# An antibody Fv against a Shewanella HPt domain

The target is an HPt domain-containing protein from Shewanella, and the sequence used here may be just one domain of it. The site is a largely helical surface that mixes hydrophobic side chains with charged and polar ones.

Target sequence: MDTKSIINNELTLALSTFFEQYSQEQQLRLRSTLIAELQRLRLELEKCESNDCFKALTHQFVGIARYLQLKNTVPMANSCDQEQLKHQLSDLLNAVMDYVNER

Starting Fv: VH: QVQLVQSGAEVKKPGSSVKVSCKASGGIFLSYDIHWVRQAPGQGLEWMGIIIPLIGIPYYNQRFKGRVTITADESTSTAYMELSSLRSEDTAVYYCARSGAFGPGGGPLDVWGQGTLVTVSS VL: DIVMTQTPLSLSVTPGQPASISCRSSQSLVDSNGELLLHWYLQKPGQSPQLLIYENSRRASGVPDRFSGSGSGTDFTLKISRVEAEDVGVYYCMQTLQRPYTFGQGTKLEIK

Modelled complex:
């Protein structure tokens, strides 16, 4: 089992734990808004041309990860370079997009 | 690129109410928490409360003892603050400001409206 | 409520000289993630407040590097390495660790 598979499994569990504390209506608003915000960050990261810009976007991503209580998988973004951060961002975005509310 | 534009100045009599609007443009409205802060003439800043539109929950500074009502309308990207039972001491500039909805604790107030002067005089 | 105390309440500085503003909180501002939830604002004459420093030491976008924040726990300092005429105004610290959020009384900075 590779490191990416372990991280993805922990991410899926963490998102389920996070969303289940909210009502179905709140989950839909949270998911939709998280997707939009992560997509905005991804677009800004593609246009990012300075170290100050990169630090600011990293801090915003870390804030989302902490809000989602992703303490073990995503918060290491503070040590990522720009390509690693793009990868982390895409993984989180995909996981949020794939989240299915069965309740 | 996010901007907060507030409604215009108001003159009110004691005992009445005022409702100030704060329209957000740019960015994603539900990703903002909207705060209200006032400043009496020559005085410092006083935090009045916050609305978290994402989950529809306001929190108030108890100093206002239920005279403040903060709401948000997602369809117009507008937050409102209503202050009732006005007194002359409520004469102040009222600011709205935003923080990011996603983050630990409360985030900083990084975008501010232009302020709305409310004058309460008999 | 967390009380925020600023010192001095007023200071007058010769252009080009450093300035230092202190903010003390009545309890620790460290959150569960180890972040210091203390922010600094400048209100220039006739303007809305603007964010200078957030989370103790992070400069907001567009803020010159002559502004820096430092501190720990309950004692925080905003430093301006070389004061310029455009720095005139009132500086506020603010905590966002717990509601109600609270500001310091403000420190008025003037140029001699």
């Amino acid at each position: 089992m590779d490191t990416k598979s372990i991280i993805n499994n922990e991410l899926t569990l963490a998102l389920s734990t996070f969303f289940e504390q909210y009502s179905q209506e709140q989950q839909l608003r949270l998911r939709s808004t998280l997707i939009a915000e992560l997509q905005r960050l991804r677009l800004e990261l593609e246009k990012c041309e300075s170290n100050d810009c990169f630090k600011a976007l990293t801090h915003q991503f870390v804030g989302i990860a902490r809000y989602l209580q992703l303490k073990n998988t995503v918060p290491m973004a503070n040590s990522c370079d720009q390509e690693q951060l793009k990868h982390q961002l895409s993984d989180l975005l995909n996981a949020v997009m794939d989240y299915v509310n069965e309740r | 690129q996010v901007q907060l534009v507030q409604s215009g100045a108001e003159v009110k009599k004691p005992g009445s109410s005022v409702k100030v609007s704060c329209k957000a443009s740019g960015g994603i409205f539900l990703s903002y928490d909207i705060h209200w802060v006032r400043q009496a003439p020559g005085q410092g800043l006083e935090w009045m409360g916050i609305i978290i539109p994402l989950i529809g929950i306001p929190y108030y500074n108890q100093r206002f003892k239920g005279r403040v009502t903060i709401t948000a309308d997602e369809s117009t990207s507008t937050a409102y603050m209503e202050l009732s039972s006005l007194r002359s001491e409520d004469t102040a500039v009222y600011y709205c400001a935003r923080s990011g909805a996603f983050g630990p604790g409360g985030g900083p107030l990084d975008v501010w409206g232009q302020g709305t002067l409310v004058t309460v005089s008999s | 409520d967390i009380v925020m105390t600023q010192t001095p309440l007023s200071l007058s500085v010769t252009p080009g000289q450093p300035a230092s503003i202190s903010c003390r909180s009545s309890q620790s501002l460290v959150d569960s993630n180890g972040e210091l939830l203390l922010h600094w604002y400048l209100q220039k004459p006739g303007q809305s407040p603007q964010l200078l420093i957030y989370e103790n030491s992070r400069r907001a976008s567009g803020v010159p590097d002559r502004f820096s924040g430092s501190g720990s726990g309950t004692d925080f300092t905003l430093k301006i390495s070389r004061v310029e005429a455009e720095d005139v105004g009132v500086y506020y610290c603010m905590q966002t660790l717990q509601r109600p959020y609270t500001f310091g009384q403000g420190t008025k900075l003037e140029i001699k």

Every structure and every change in binding described here is a computational prediction, and none is a measurement. Antibody residues are marked HC or LC for the heavy or light chain, and unmarked residues belong to the target. Numbering is sequential along each chain and follows no antibody scheme.

In the starting model, the first two HC loops lie along the target stretch from R29 to E37, and CDR-H3 reaches between that stretch and I64 and Y67. The LC meets H59 and R66. Each candidate is ranked against the parent sequence, meaning the best design up to that point.

## CDR-H2 at the edge of the site

HC I55L alters a CDR-H2 isoleucine that only grazes target Y22 and Q26. Predicted binding is improved, and the mutation enters the parent sequence. The leucine brushes the same residues just as lightly, so the contacts do not explain the gain. Moving the side chain's branch away from the backbone may let the loop settle more comfortably.

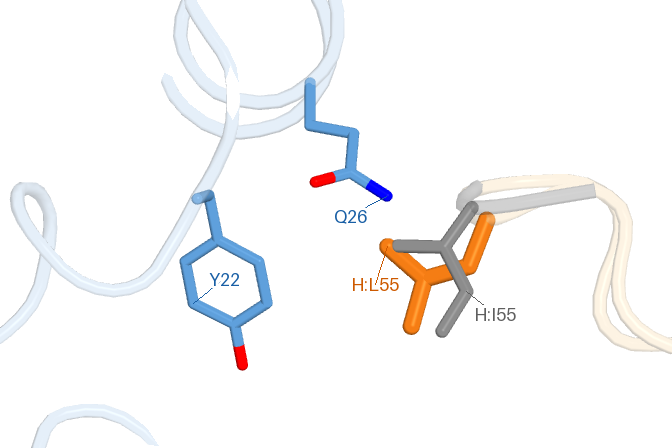
HC I55L beside target Y22 and Q26, with the old side chain in gray, the new one in orange and target residues in blue. Dashes in these pictures mark polar contacts in a single prediction; only those that persist from model to model count as bonds in the text.

## The light chain at target H59

LC E55R reverses the charge of a CDR-L2 glutamate that hydrogen bonds to target H59. The result is a large predicted loss. The model cannot place this candidate reliably, leaving no new contacts to interpret. Arginine is longer and cannot accept a hydrogen bond as a carboxylate does, which probably makes it a poor partner for the histidine.

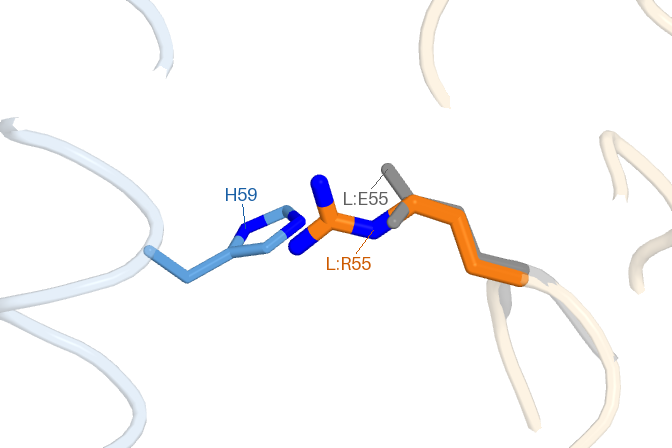
LC E55R near target H59, with the candidate overlaid on the parent's pose.

Next door, LC Y54R replaces a framework tyrosine that makes only glancing contact with H59 in the parent sequence. The modelled interaction gets much weaker, and the pose becomes uncertain. So light a contact hardly accounts for this. The ring may support the neighbouring loop, or added positive charge may be unwelcome near the histidine.

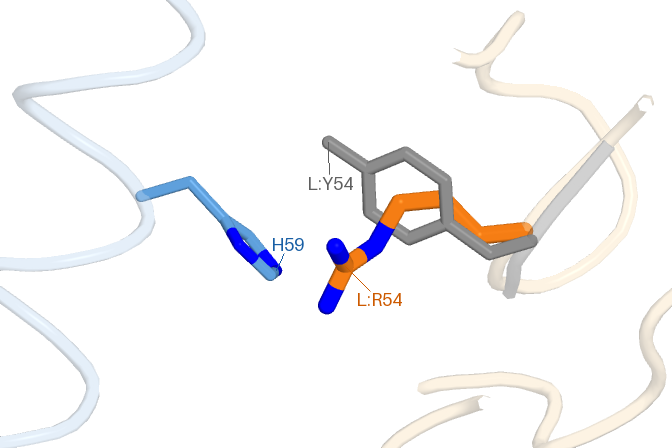
LC Y54R and target H59, with the candidate superimposed on the parent's pose.

## The centre of the site

HC F102H changes the CDR-H3 phenylalanine that nestles against target T33, L34, E37, I64 and Y67. It is computed to be strongly unfavorable, and no dependable pose emerges. Histidine keeps a flat ring but is smaller and more polar, so it likely fits poorly against the leucine, isoleucine and tyrosine lining this patch.

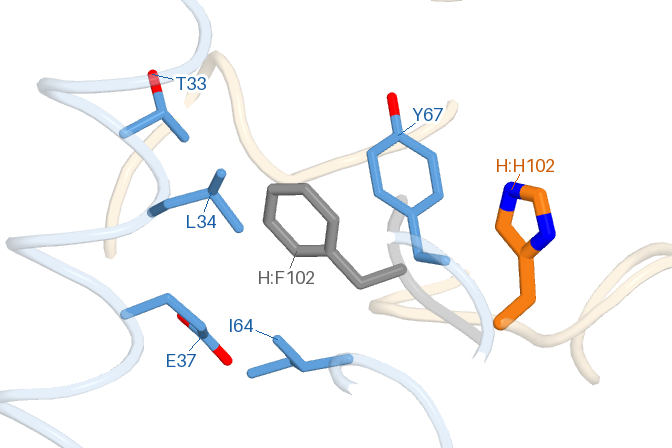
HC F102H among target T33, L34, E37, I64 and Y67, overlaid on the parent's pose.

## The light-chain rim

In CDR-L1, LC N33E puts an acid in place of an asparagine that rests against target R66. Predicted binding is essentially unchanged, and the parent sequence keeps its asparagine. One might expect a salt bridge, but the glutamate only skims the arginine. LC E35 already pairs with R66 in the starting model, so a second acid may have little to add.

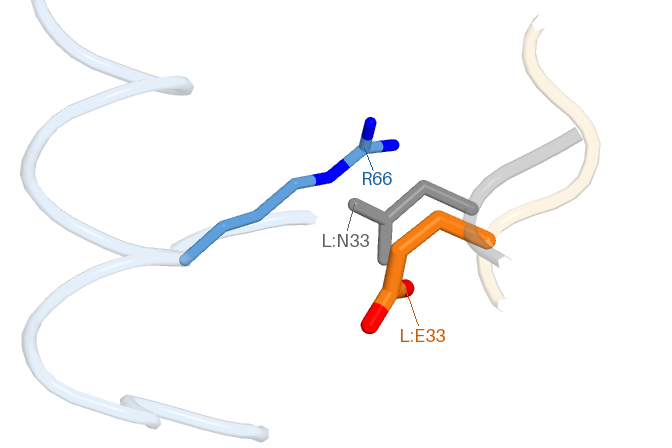
LC N33E next to target R66.

LC R58T shortens a CDR-L2 arginine that lies against target H59. Predicted binding is reduced, so the arginine stays. Threonine makes no consistent contact with the target, presumably because it is too short to reach the histidine. Arginine thus suits this position although it fares badly at LC 54 and 55, suggesting that placement matters more than overall charge around H59.

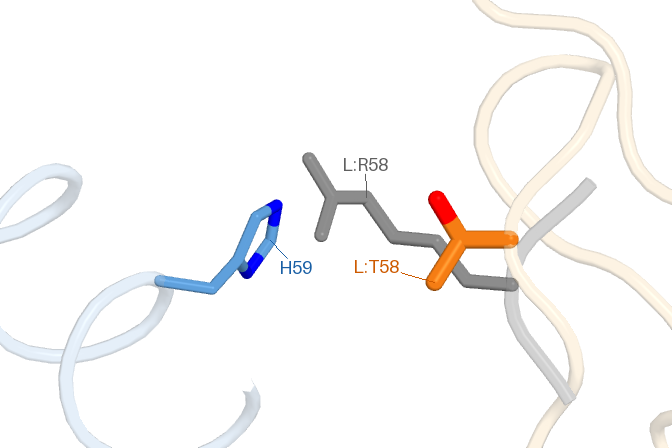
LC R58T with target H59.

## The heavy-chain loops and the surface from T33 to Y67

HC S31F puts an aromatic ring in CDR-H1, where the serine lightly touches target T33 and E37 in the current parent's model. Predicted binding is sharply reduced. The candidate has no trustworthy pose, but a reasonable guess is that the ring needs more room than exists between loop and helix.

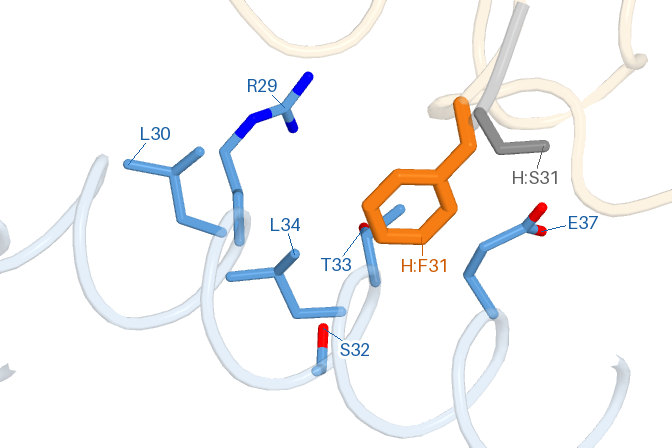
HC S31F overlaid on the parent's pose, with target R29, L30, S32, T33, L34 and E37.

HC P58T+G103T introduces threonines into CDR-H2 and CDR-H3, replacing residues that have no stable contact with the target. The pair brings a predicted gain, and both mutations are carried forward. HC T58 still makes no steady contact, HC T103 just reaches target Y67, and across the interface LC R58 gains a hydrogen bond to H59. Replacing a proline and a glycine changes backbone flexibility, so the Fv may seat a little differently. Neither mutation can be credited alone.

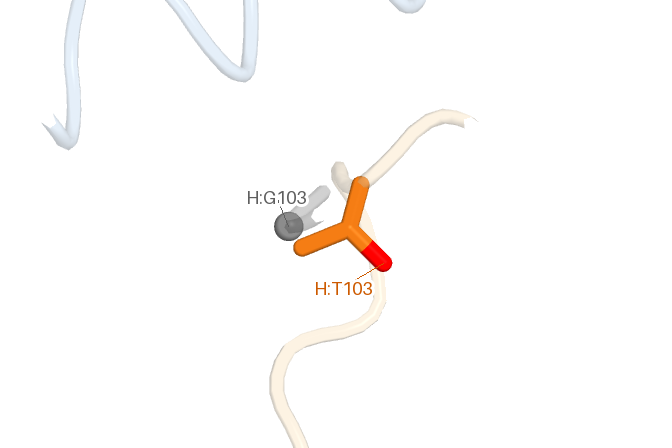
HC G103T, with no target residue near enough to be drawn.

HC S31L gives an aliphatic side chain to the CDR-H1 position whose serine, in the updated parent sequence, hydrogen bonds to target E37. The modelled interaction becomes far weaker. Leucine presses against T33 and E37 but cannot make the hydrogen bond, and HC I28 loses its packing against A36. Both the missing hydroxyl and the added bulk could contribute.

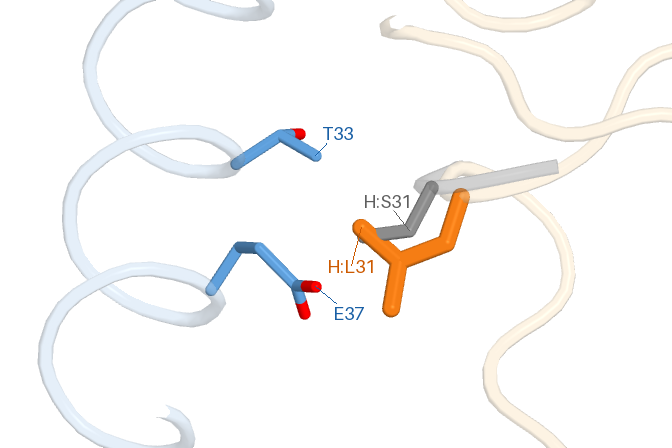
HC S31L alongside target T33 and E37.

HC S31Q exchanges the same serine, with its bond to E37, for a longer polar residue. This too gives a large predicted loss. Glutamine does hydrogen bond to E37 and also contacts T33, yet HC I28 no longer packs against A36, nor HC F102 against I64. Keeping the bond is evidently insufficient, and the longer side chain probably props the heavy chain away from the surface.

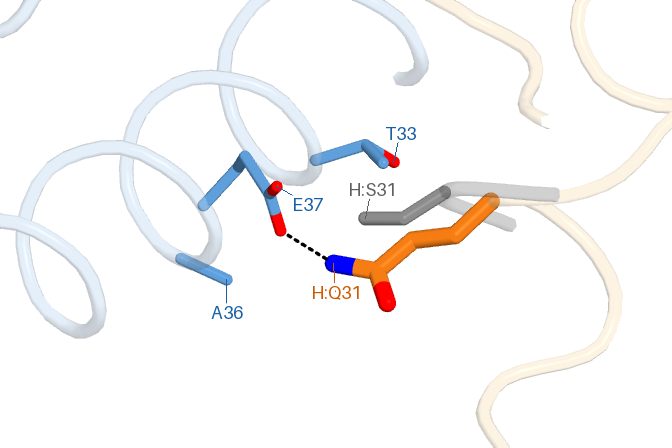
HC S31Q with target T33, A36 and E37.

HC I28P places a proline where the CDR-H1 isoleucine leans on target A36. The mutation is computed to be unfavorable and is not kept. Proline retains only a faint contact with A36, and the packing of HC F102 against I64 is lost. Shorter reach or a constrained backbone may shift CDR-H1 enough to disturb the centre of the interface.

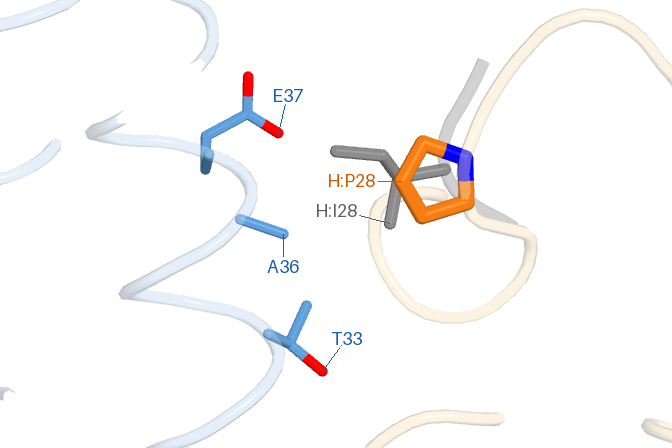
HC I28P near target T33, A36 and E37.

HC S31Y replaces the serine that bonds to E37 with a residue carrying its hydroxyl on a ring. Predicted binding is greatly reduced. Tyrosine lies against T33 without bonding to E37. Packing appears between HC L55 and Q26 and between LC E35 and R66, but disappears between HC I28 and A36 and between HC F102 and I64. Phenylalanine, leucine, glutamine and tyrosine differ in chemistry and are all larger than serine, so crowding is the likeliest common cause.

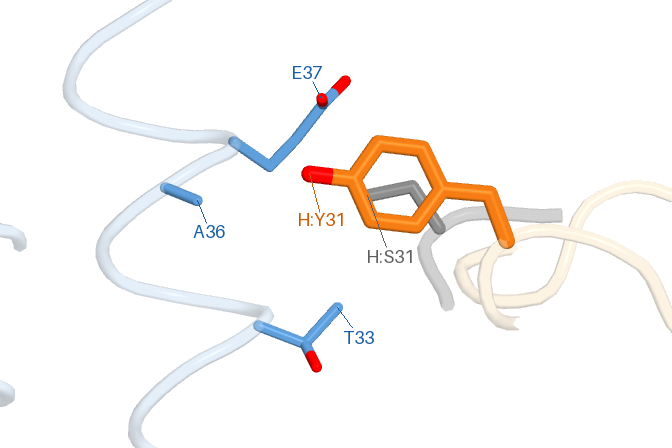
HC S31Y beside target T33, A36 and E37.

## CDR-H3 and its neighbours

HC P104Q + LC N33I changes a CDR-H3 proline and a CDR-L1 asparagine that both sit against target R66. The modelled interaction gets weaker, and neither mutation is retained. LC I33 still contacts R66, while HC Q104 packs against Y67 instead. The proline may help hold CDR-H3 in shape, but its removal cannot be separated from the effect of the isoleucine.

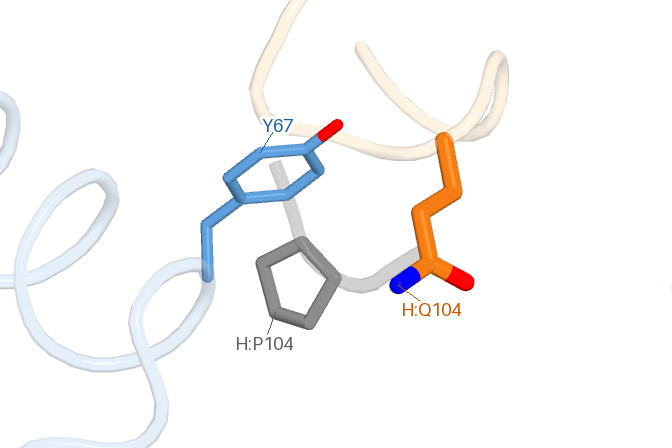
HC P104Q near target Y67, with the parent overlaid on the candidate's pose.

HC F102E substitutes a carboxylate for the ring that contacts T33, L34, E37, I64 and Y67. The predicted loss is large, and the model finds no reliable placement for the Fv. Glutamate would bring a charge into a partly hydrophobic patch, close to the like charge of E37. Together with the histidine result, this suggests that the position needs a large nonpolar surface.

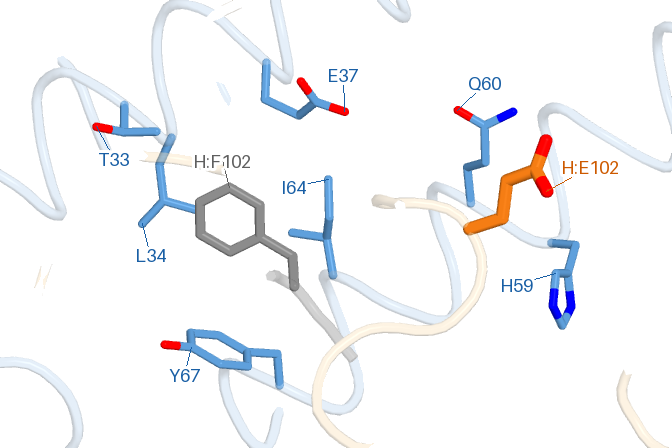
HC F102E superimposed on the parent's pose, with target residues including T33, L34, E37, I64 and Y67.

HC G100Y adds a large side chain at a CDR-H3 glycine that has no persistent contact with the target. Predicted binding is improved, and the mutation joins the parent sequence. The tyrosine hydrogen bonds to E37 and packs against both E37 and Q60. It appears to fill available space between the two helical stretches, whereas the same residue at HC 31 seems to have no such room.

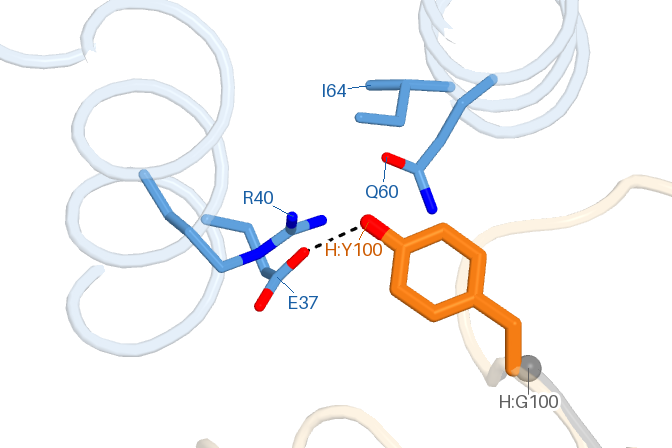
HC G100Y among target E37, R40, Q60 and I64.

## The whole interface

The highest-ranked design is HC I55L+P58T+G100Y+G103T with the starting light chain. Its predicted binding is much stronger than that of the starting Fv, and its interface is modelled with confidence.

Final Fv: VH: QVQLVQSGAEVKKPGSSVKVSCKASGGIFLSYDIHWVRQAPGQGLEWMGIIIPLLGITYYNQRFKGRVTITADESTSTAYMELSSLRSEDTAVYYCARSYAFTPGGGPLDVWGQGTLVTVSS VL: DIVMTQTPLSLSVTPGQPASISCRSSQSLVDSNGELLLHWYLQKPGQSPQLLIYENSRRASGVPDRFSGSGSGTDFTLKISRVEAEDVGVYYCMQTLQRPYTFGQGTKLEIK

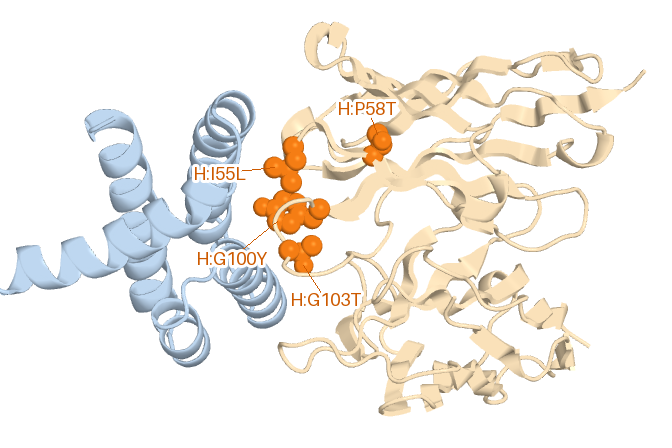
The final complex, with the target in pale blue, the Fv in pale orange and the side chains that differ from the start as orange spheres.

At the centre, the predictions favor a nonpolar aromatic ring at HC 102, set against target T33, L34, E37, I64 and Y67. E37 takes hydrogen bonds from two very different donors, a small serine at HC 31 and a tyrosine at HC 100 that also reaches Q60. Isoleucine is preferred to proline at HC 28, over A36.

In the final model, CDR-H2 offers backbone hydrogen bonds to R29 and Q26, while HC L54 and HC L55 cover L30 and its neighbours. The threonines at HC 58 and 103 are supported only as a pair. On the other side, H59 is best served by glutamate at LC 55 and the long arginine at LC 58, with LC Y54 kept beside them. R66 forms a salt bridge with LC E35 and lies against LC N33 and HC P104, and an extra acid at LC 33 brings no predicted benefit.

The predictions argue against bulk at HC 31, polar or charged residues at HC 102, arginine at LC 54 or 55, and a short side chain at LC 58. They favor adding size where there appears to be room, as at HC 100, while leaving the existing close contacts undisturbed.